# Editing a nanobody against a PqqD family protein

The target, a PqqD family protein from unclassified Nitrospirota (possibly one domain of it): MNTSDTSENSILEKVFIKDPDIVTRKIAGELFIVPIKGKLADMQQIYTLDPVAEYIWQELGSGKNLSNIRNSIIEKFEVTEETADSDLREFISELLNAGLIRE

The starting binder, a 124-residue nanobody: QVQLQESGGGLVQPGGSLRLSCAASGRSIGNFRMGWFRQAPGKGREFVASISSDGGSTDYTDSVKGRFTISRDNAKNTMYLQMNNLKPEDTATYYCAREGRLRLYGYEDNYDHWGQGTQVTVSS

A model of the two together, with the target as the first chain:
């Protein structure tokens, strides 16, 4: 991982928003995230989230930066700051790579 | 990064028992679903068992139900697979794995970190 103060602080100050071209549905208690691209090929990109990821997903788009979301994770799940930081950064990277969130 | 290391494999006679361990380091696994997979020579990797983060929900492939028990000790950052009444068809390299938080629906392989494997050989 980076050792730079810049990379840690810069991402933590960012606010991410959910991609407007997705829909979410709860089915039998499970959250499904469905990208809207119109063709059958897009239906192979339906995602589900575990409970920690679902909590983070709910916190995204509320105007909170990642630092605030990290603090919420620490409080909600009673984990160390280091654990919350690494979990959040990893999940944000996954969401960005999947096109589900943007800056 | 989480690092996963399996141990406890070996050579055992049919009907015997082994206990596999999956020790995690570098990062806690306590908030992740974990699983065991196996791969026999010349075959694809197959699901064996999985366990929820708190240990309250487990799944097993049909061929091991009643014989294998998955468990975890989050305080030790470790997952286990107790294998009883072993059969020659259980011979394989066994891998532990961590399930990712963002999962593709309909895909079986949503595990994002894997151990290096431990060999289990069941022969008379």
């Amino acid at each position: 991982m980076n050792t730079s103060d810049t990379s840690e602080n810069s991402i933590l100050e960012k606010v991410f928003i959910k991609d407007p071209d997705i829909v979410t549905r709860k089915i039998a208690g499970e959250l499904f995230i469905v990208p809207i691209k119109g063709k059958l090929a897009d239906m192979q990109q339906i995602y589900t989230l575990d409970p920690v990821a679902e909590y983070i997903w709910q916190e995204l788009g509320s105007g909170k930066n990642l630092s605030n979301i990290r603090n919420s994770i620490i409080e909600k799940f009673e984990v160390t700051e280091e654990t919350a930081d690494s979990d959040l950064r990893e999940f944000i990277s996954e969401l960005l790579n999947a096109g589900l969130i943007r800056e | 990064q989480v690092q996963l290391q399996e141990s406890g494999g070996g050579l055992v006679q049919p009907g015997g028992s082994l206990r596999l361990s999956c020790a995690a380091s570098g990062r806690s696994i306590g908030n992740f679903r974990m699983g065991w997979f196996r791969q026999a020579p010349g075959k694809g990797r197959e699901f064996v068992a999985s366990i929820s983060s708190d240990g309250g929900s487990t799944d097993y492939t049909d061929s091991v139900k009643g014989r294998f028990t998955i468990s975890r000790d989050n305080a030790k950052n470790t997952m286990y697979l107790q294998m009883n009444n072993l059969k020659p068809e259980d011979t394989a390299t066994y891998y532990c794995a961590r399930e990712g938080r963002l999962r593709l629906y309909g895909y079986e392989d949503n595990y994002d970190h894997w151990g290096q494997g431990t060999q289990v050989t069941v022969s008379s």

The site combines a helical surface, where target Val52, Ala53, Phe91 and Leu95 lie near the acidic Asp87, Glu90 and Glu94, with an extended stretch from Gln45 to Asp50. The nanobody starts out binding mainly through CDR3, with CDR1 alongside. Numbering is sequential along each chain rather than by an antibody scheme, and all edits are in the binder. Every structure here is predicted, and every outcome comes from comparing computed interfaces, not from measurement.

## 1. Asn31→Leu and Asp112→Tyr

This variant underperforms the starting design in silico. Asn31 in CDR1 only grazes target Asp50 and Val79, while Asp112 in CDR3 sits near the like charges of target Glu90 and Glu94. Removing that repulsion seems reasonable, but the variant has no reliable pose, and neither edit can be singled out.

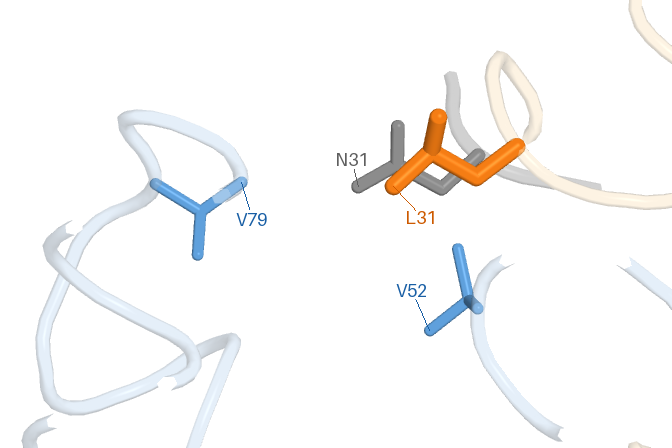
Asn31→Leu near target Val52 and Val79, with the old side chain gray, the new one orange and target residues blue. The close-ups each come from a single predicted structure, whose polar contacts are dashed; the text counts only contacts that most of the models share.

## 2. Leu104→Phe and Tyr105→Glu

Predicted binding is much weaker. In CDR3, Leu104 rests against target Gln45 and Tyr47, and Tyr105 covers target Phe32, Ile46 and Thr48. Trading the tyrosine ring for a carboxylate may forfeit that packing, though no dependable pose emerges to confirm it.

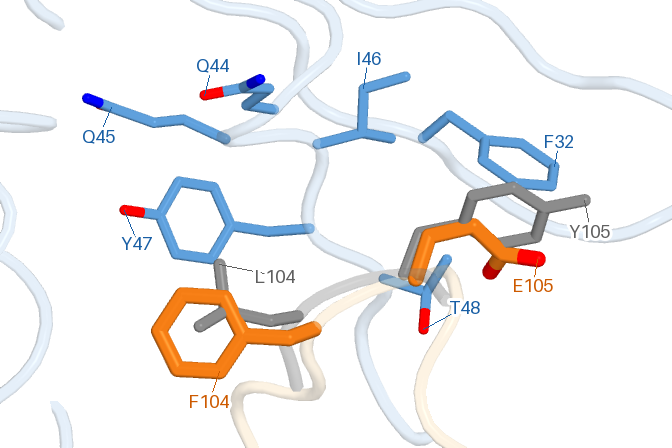
Leu104→Phe and Tyr105→Glu beside target Phe32 and Gln44 through Thr48.

## 3. Arg101→Met and Arg103→Tyr

The pair underperforms by a wide margin in silico. Arg101 in CDR3 forms salt bridges with target Asp50 and Asp87, while Arg103 pairs its backbone with target Thr48. Both positive charges disappear from an acidic site, a possible cause, but the variant cannot be placed with confidence.

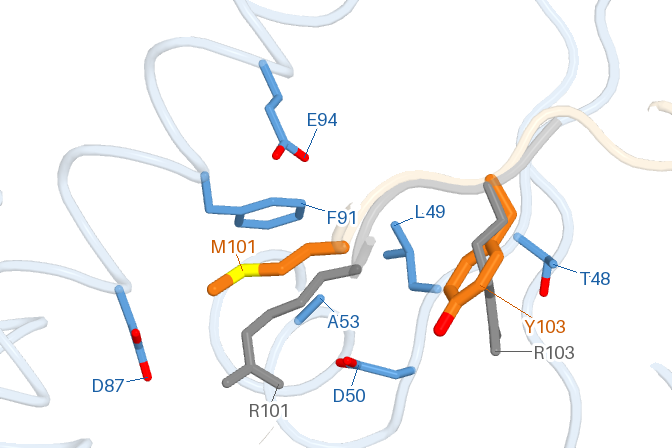
Arg101→Met and Arg103→Tyr near target Thr48, Asp50, Asp87 and Phe91.

## 4. His113→Ser

Serine gives weaker predicted binding. His113 in CDR3 just reaches target Glu90, and the shorter serine makes no lasting contact. So marginal a loss explains little.

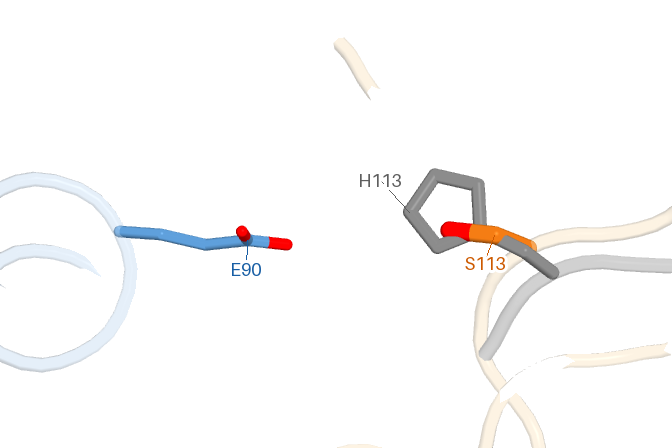
His113→Ser near target Glu90.

## 5. Arg101→Trp and Tyr107→Arg

This variant far outperforms the starting design in silico and becomes the running best. Trp101 gives up the arginine's salt bridges but keeps the packing on target Val52, Ala53 and Phe91, and extends it to Ile56, Asp87, Glu90 and Glu94. The broad indole plausibly suits the nonpolar surface between these acids. Binder Asn31 also gains contacts with target Val52 and Asp87.

In CDR3, Tyr107 brushes target Gln44, whereas Arg107 has no persistent partner. The contacts point to tryptophan, but this variant alone cannot divide the credit.

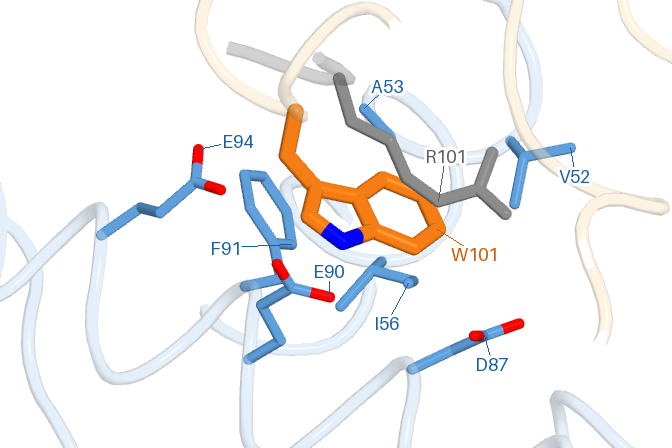
Arg101→Trp among target Val52, Ala53, Ile56, Asp87, Glu90, Phe91 and Glu94.

## 6. Asn31→Gly and Leu102→Arg

Predicted binding falls far below the running best. Leu102 in CDR3 nestles among target Tyr47, Phe91, Leu95 and Leu100, a greasy setting likely to resist a charge. Glycine also removes the Asn31 side chain from beside target Val52 and Asp87. With no trustworthy pose, either edit could be responsible.

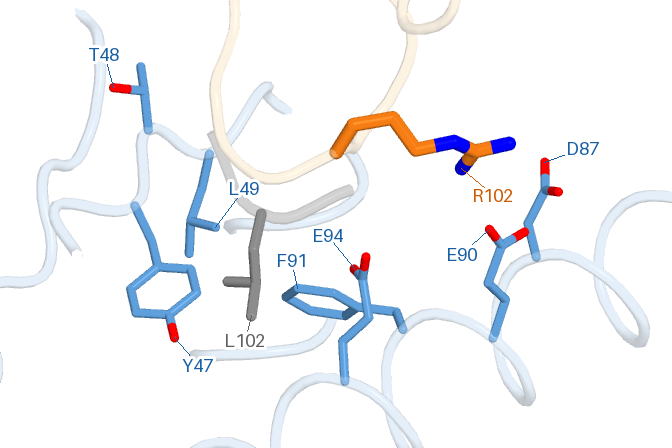
Leu102→Arg near target Tyr47, Leu49, Phe91 and Glu94.

## 7. Glu99→Asn and Leu102→Phe

In silico, this combination underperforms badly. Phe102 retains the leucine's packing partners and adds target Leu49 and Ala98, although its hydrogen bond to Glu94 is gone. CDR3 position 99 has no steady target contact in either form. The contacts do not explain so large a loss; crowding at 102 or a changed loop shape is possible.

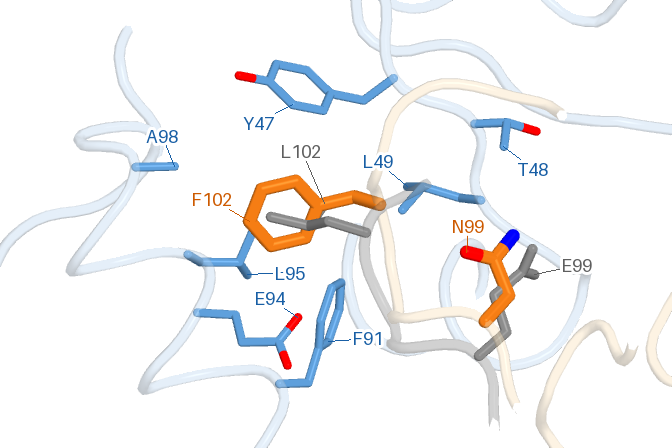
Glu99→Asn and Leu102→Phe near target Tyr47, Leu49, Phe91, Leu95 and Ala98.

## 8. Leu104→Arg

Predicted binding is stronger, and this variant becomes the running best. Arginine lies against target Gln45 and Tyr47 just as leucine does, while binder Leu102 loses touch with target Phe91. No new salt bridge accounts for the gain. Arginine may preserve the packing with its long stem while offering a charge suited to a generally acidic site.

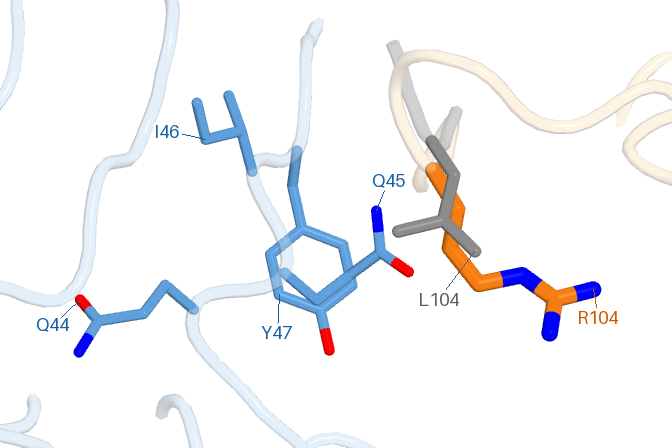
Leu104→Arg beside target Gln44, Gln45, Ile46 and Tyr47.

## 9. Tyr105→Phe and Asp112→Tyr

The result is much weaker predicted binding. Phe105 keeps the ring contacts with target Phe32, Ile46 and Thr48 but loses a hydrogen bond to Gln45. Tyr112 removes the like-charge pairing and only skims target Glu94. Elsewhere, binder Arg27 and Arg103 lose salt bridges to target Asp87 and Glu30, respectively. The two edits' effects cannot be separated.

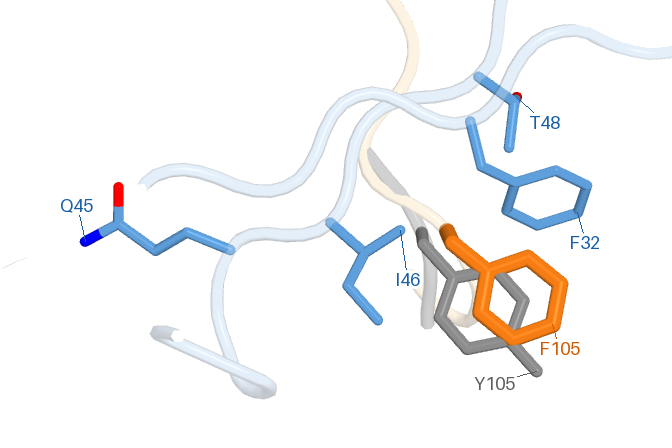
Tyr105→Phe against target Phe32, Gln45, Ile46 and Thr48.

## 10. Ser28→Thr

Threonine underperforms the running best in silico. This CDR1 position makes only glancing contact with target Thr83, with or without the added methyl group, so the contacts leave the decline unexplained.

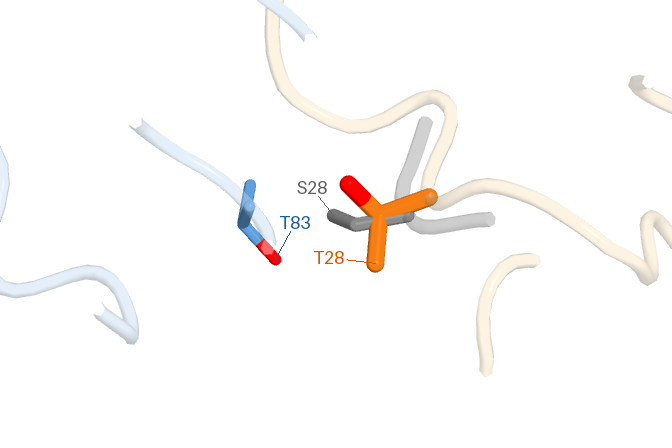
Ser28→Thr near target Thr83.

## 11. Ser28→Thr and Asn31→Tyr

Predicted binding weakens sharply. Thr28 shifts from target Thr83 to a faint contact with Asp87. Tyr31 packs against target Val52, Phe77 and Asp87, but lacks the asparagine's hydrogen bond to Asp87. Binder Arg27 and Phe32 also lose packing, suggesting that the bulky ring displaces CDR1.

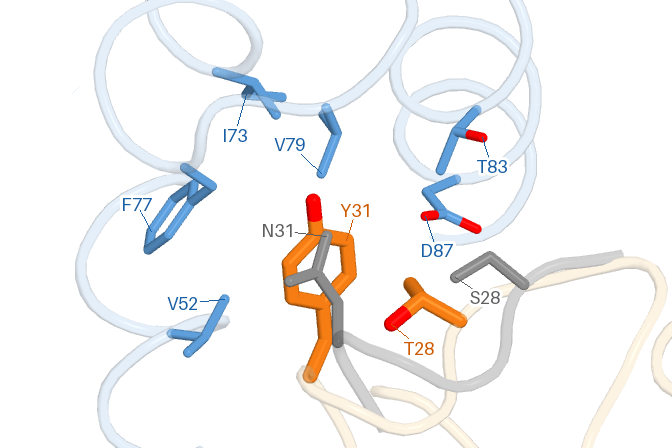
Ser28→Thr and Asn31→Tyr near target Val52, Phe77, Thr83 and Asp87.

## 12. Ser28→Thr and Ser53→Gly

Together these edits outperform the running best in silico, and both are carried forward. Thr28 now hydrogen-bonds to target Asp87, while CDR2 position 53 gives up its slight contact with target Val52. CDR1 appears to reseat: binder Arg27 loses its salt bridges to target Asp87 and Glu90, and binder Ile29 settles onto target Val52 and Phe77. Framework Val2 adds a backbone hydrogen bond to target Glu90.

Because Ser28→Thr alone underperforms, the gain seems to require Gly53, which may make room for this arrangement.

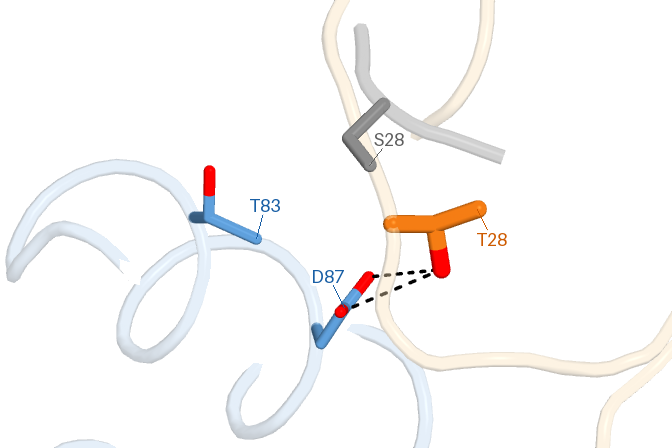
Ser28→Thr near target Thr83 and Asp87.

## 13. Asn31→Pro and Trp101→Arg

This variant has far weaker predicted binding. Arg101 recovers salt bridges to target Asp50 and Asp87 but gives up packing on Ile56, Glu90 and Glu94. Pro31 loses the asparagine's now faint contact with target Asp50, and binder Thr28 and Ile29 let go of target Asp87 and Phe77, respectively. A stiffened CDR1 and the missing indole could both contribute.

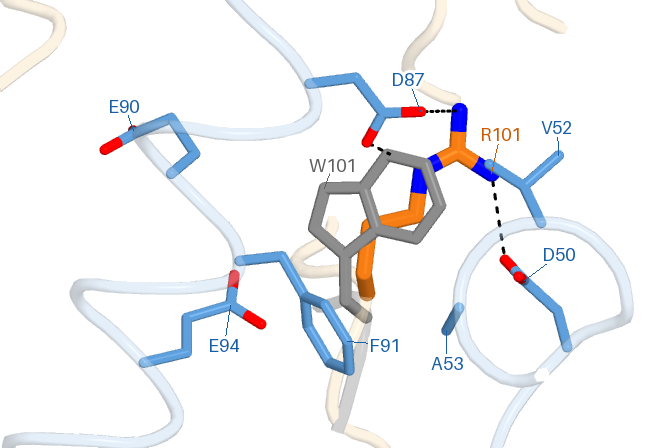
Trp101→Arg among target Asp50, Val52, Ala53, Asp87 and Phe91.

## 14. Ile29→Val and Tyr105→Arg

These edits underperform heavily in silico. Ile29 packs against target Val52, Phe77, Val79 and Asp87, whereas the shorter valine holds no steady contact. Arg105 keeps only target Phe32, losing the backbone pairing with Ile46 and the contacts with Gln45 and Thr48. Both loops lose their footing, so neither edit alone takes the blame.

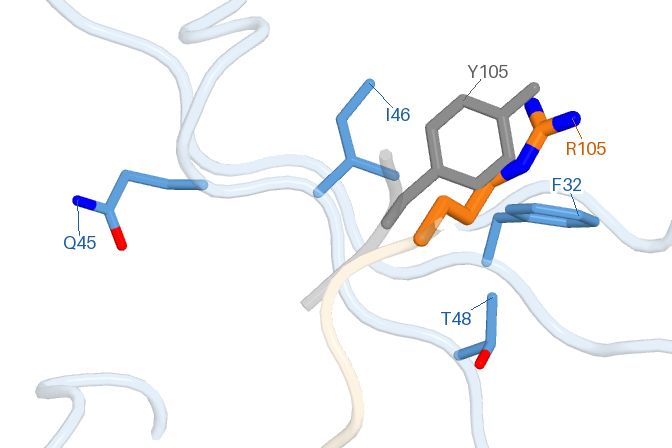
Tyr105→Arg near target Phe32, Gln45, Ile46 and Thr48.

## 15. Trp101→Arg

On its own, this reversal makes predicted binding much weaker. Salt bridges to target Asp50 and Asp87 return, but the reach to Ile56 and the hydrogen bond to Glu90 vanish. Binder Val2 and Thr28 also lose their hydrogen bonds. This isolates the value of Trp101 and suggests that filling the site matters more here than matching its charge.

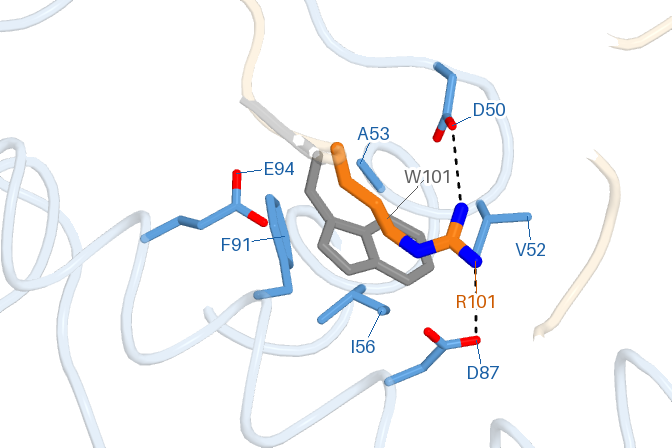
Trp101→Arg among target Asp50, Val52, Ile56, Asp87, Phe91 and Glu94.

## 16. Trp101→Tyr and Arg103→Tyr

The variant greatly underperforms the running best in silico. Tyr101 retains much of the tryptophan's packing but misses target Ile56, and hydrogen-bonds to Asp87 instead of Glu90. Tyr103 keeps the backbone pairing with target Thr48 and packs against it, while binder Tyr105 loses that contact. The smaller ring at 101, the lost charge at 103, or both may be responsible.

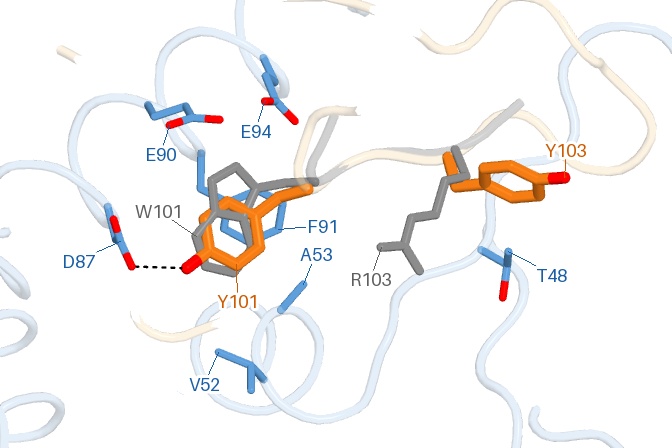
Trp101→Tyr and Arg103→Tyr near target Thr48, Val52, Asp87, Glu90 and Phe91.

## 17. Ile29→Pro

With proline, predicted binding is far weaker. Pro29 still touches target Phe77 and Val79 but loses Val52 and Asp87. Proline has no backbone NH to donate, which probably explains the lost hydrogen bond to Asp87. Binder Thr28 takes over some of these contacts, apparently without compensating.

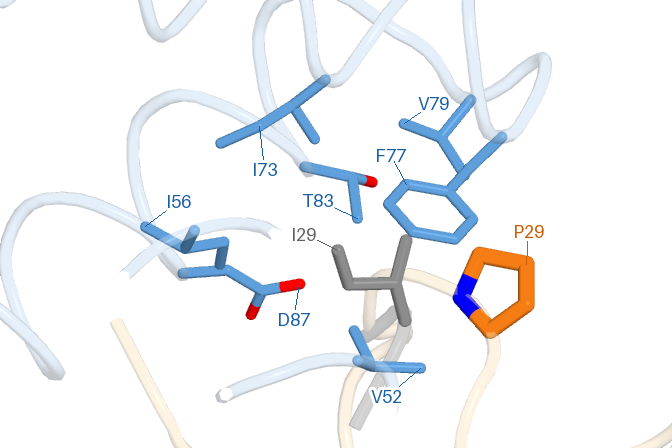
Ile29→Pro near target Val52, Phe77, Val79 and Asp87.

## The final design and what the target wants

The overall best is variant 12, carrying Ser28→Thr, Ser53→Gly, Arg101→Trp, Leu104→Arg and Tyr107→Arg. It far outperforms the starting design in silico, and its interface is modelled with confidence.

Final sequence: QVQLQESGGGLVQPGGSLRLSCAASGRTIGNFRMGWFRQAPGKGREFVASISGDGGSTDYTDSVKGRFTISRDNAKNTMYLQMNNLKPEDTATYYCAREGWLRRYGREDNYDHWGQGTQVTVSS

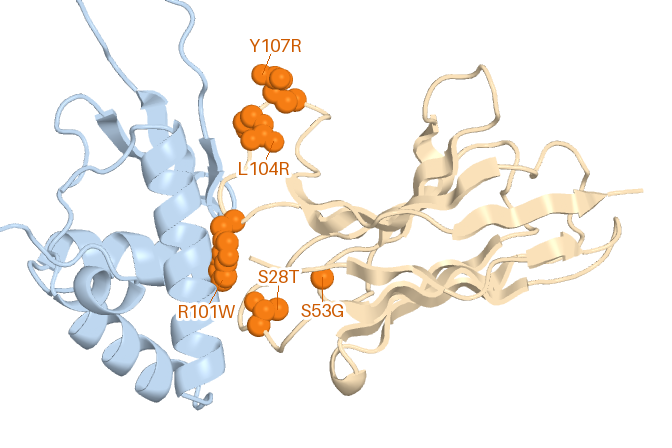
The final complex, with the target pale blue, the binder pale orange and side chains that differ from the start as orange spheres.

The predictions favor hydrophobic anchors on the target's helices. Binder Trp101 spans target Val52, Ile56 and Phe91 while hydrogen-bonding to Glu90. Binder Ile29 covers target Val52, Phe77 and Val79, with its backbone bonded to Asp87. Binder Leu102 fits against target Tyr47, Leu95 and Leu100, although its replacements appear only in paired edits.

Along the target's Gln45–Thr48 stretch, the predictions favor backbone pairing from binder Arg103 and Tyr105, an arginine at 104, and keeping the tyrosine at 105. At the acidic rim, binder Arg98 and His113 meet target Glu90, and Thr28 is favored in company with Gly53.

The predictions argue against arginine at 101 and proline at 29 and, less directly, against charged or bulkier side chains at 102 and charged ones at 105. Extra contacts or salt bridges alone do not ensure stronger predicted binding when they come at the expense of these anchors.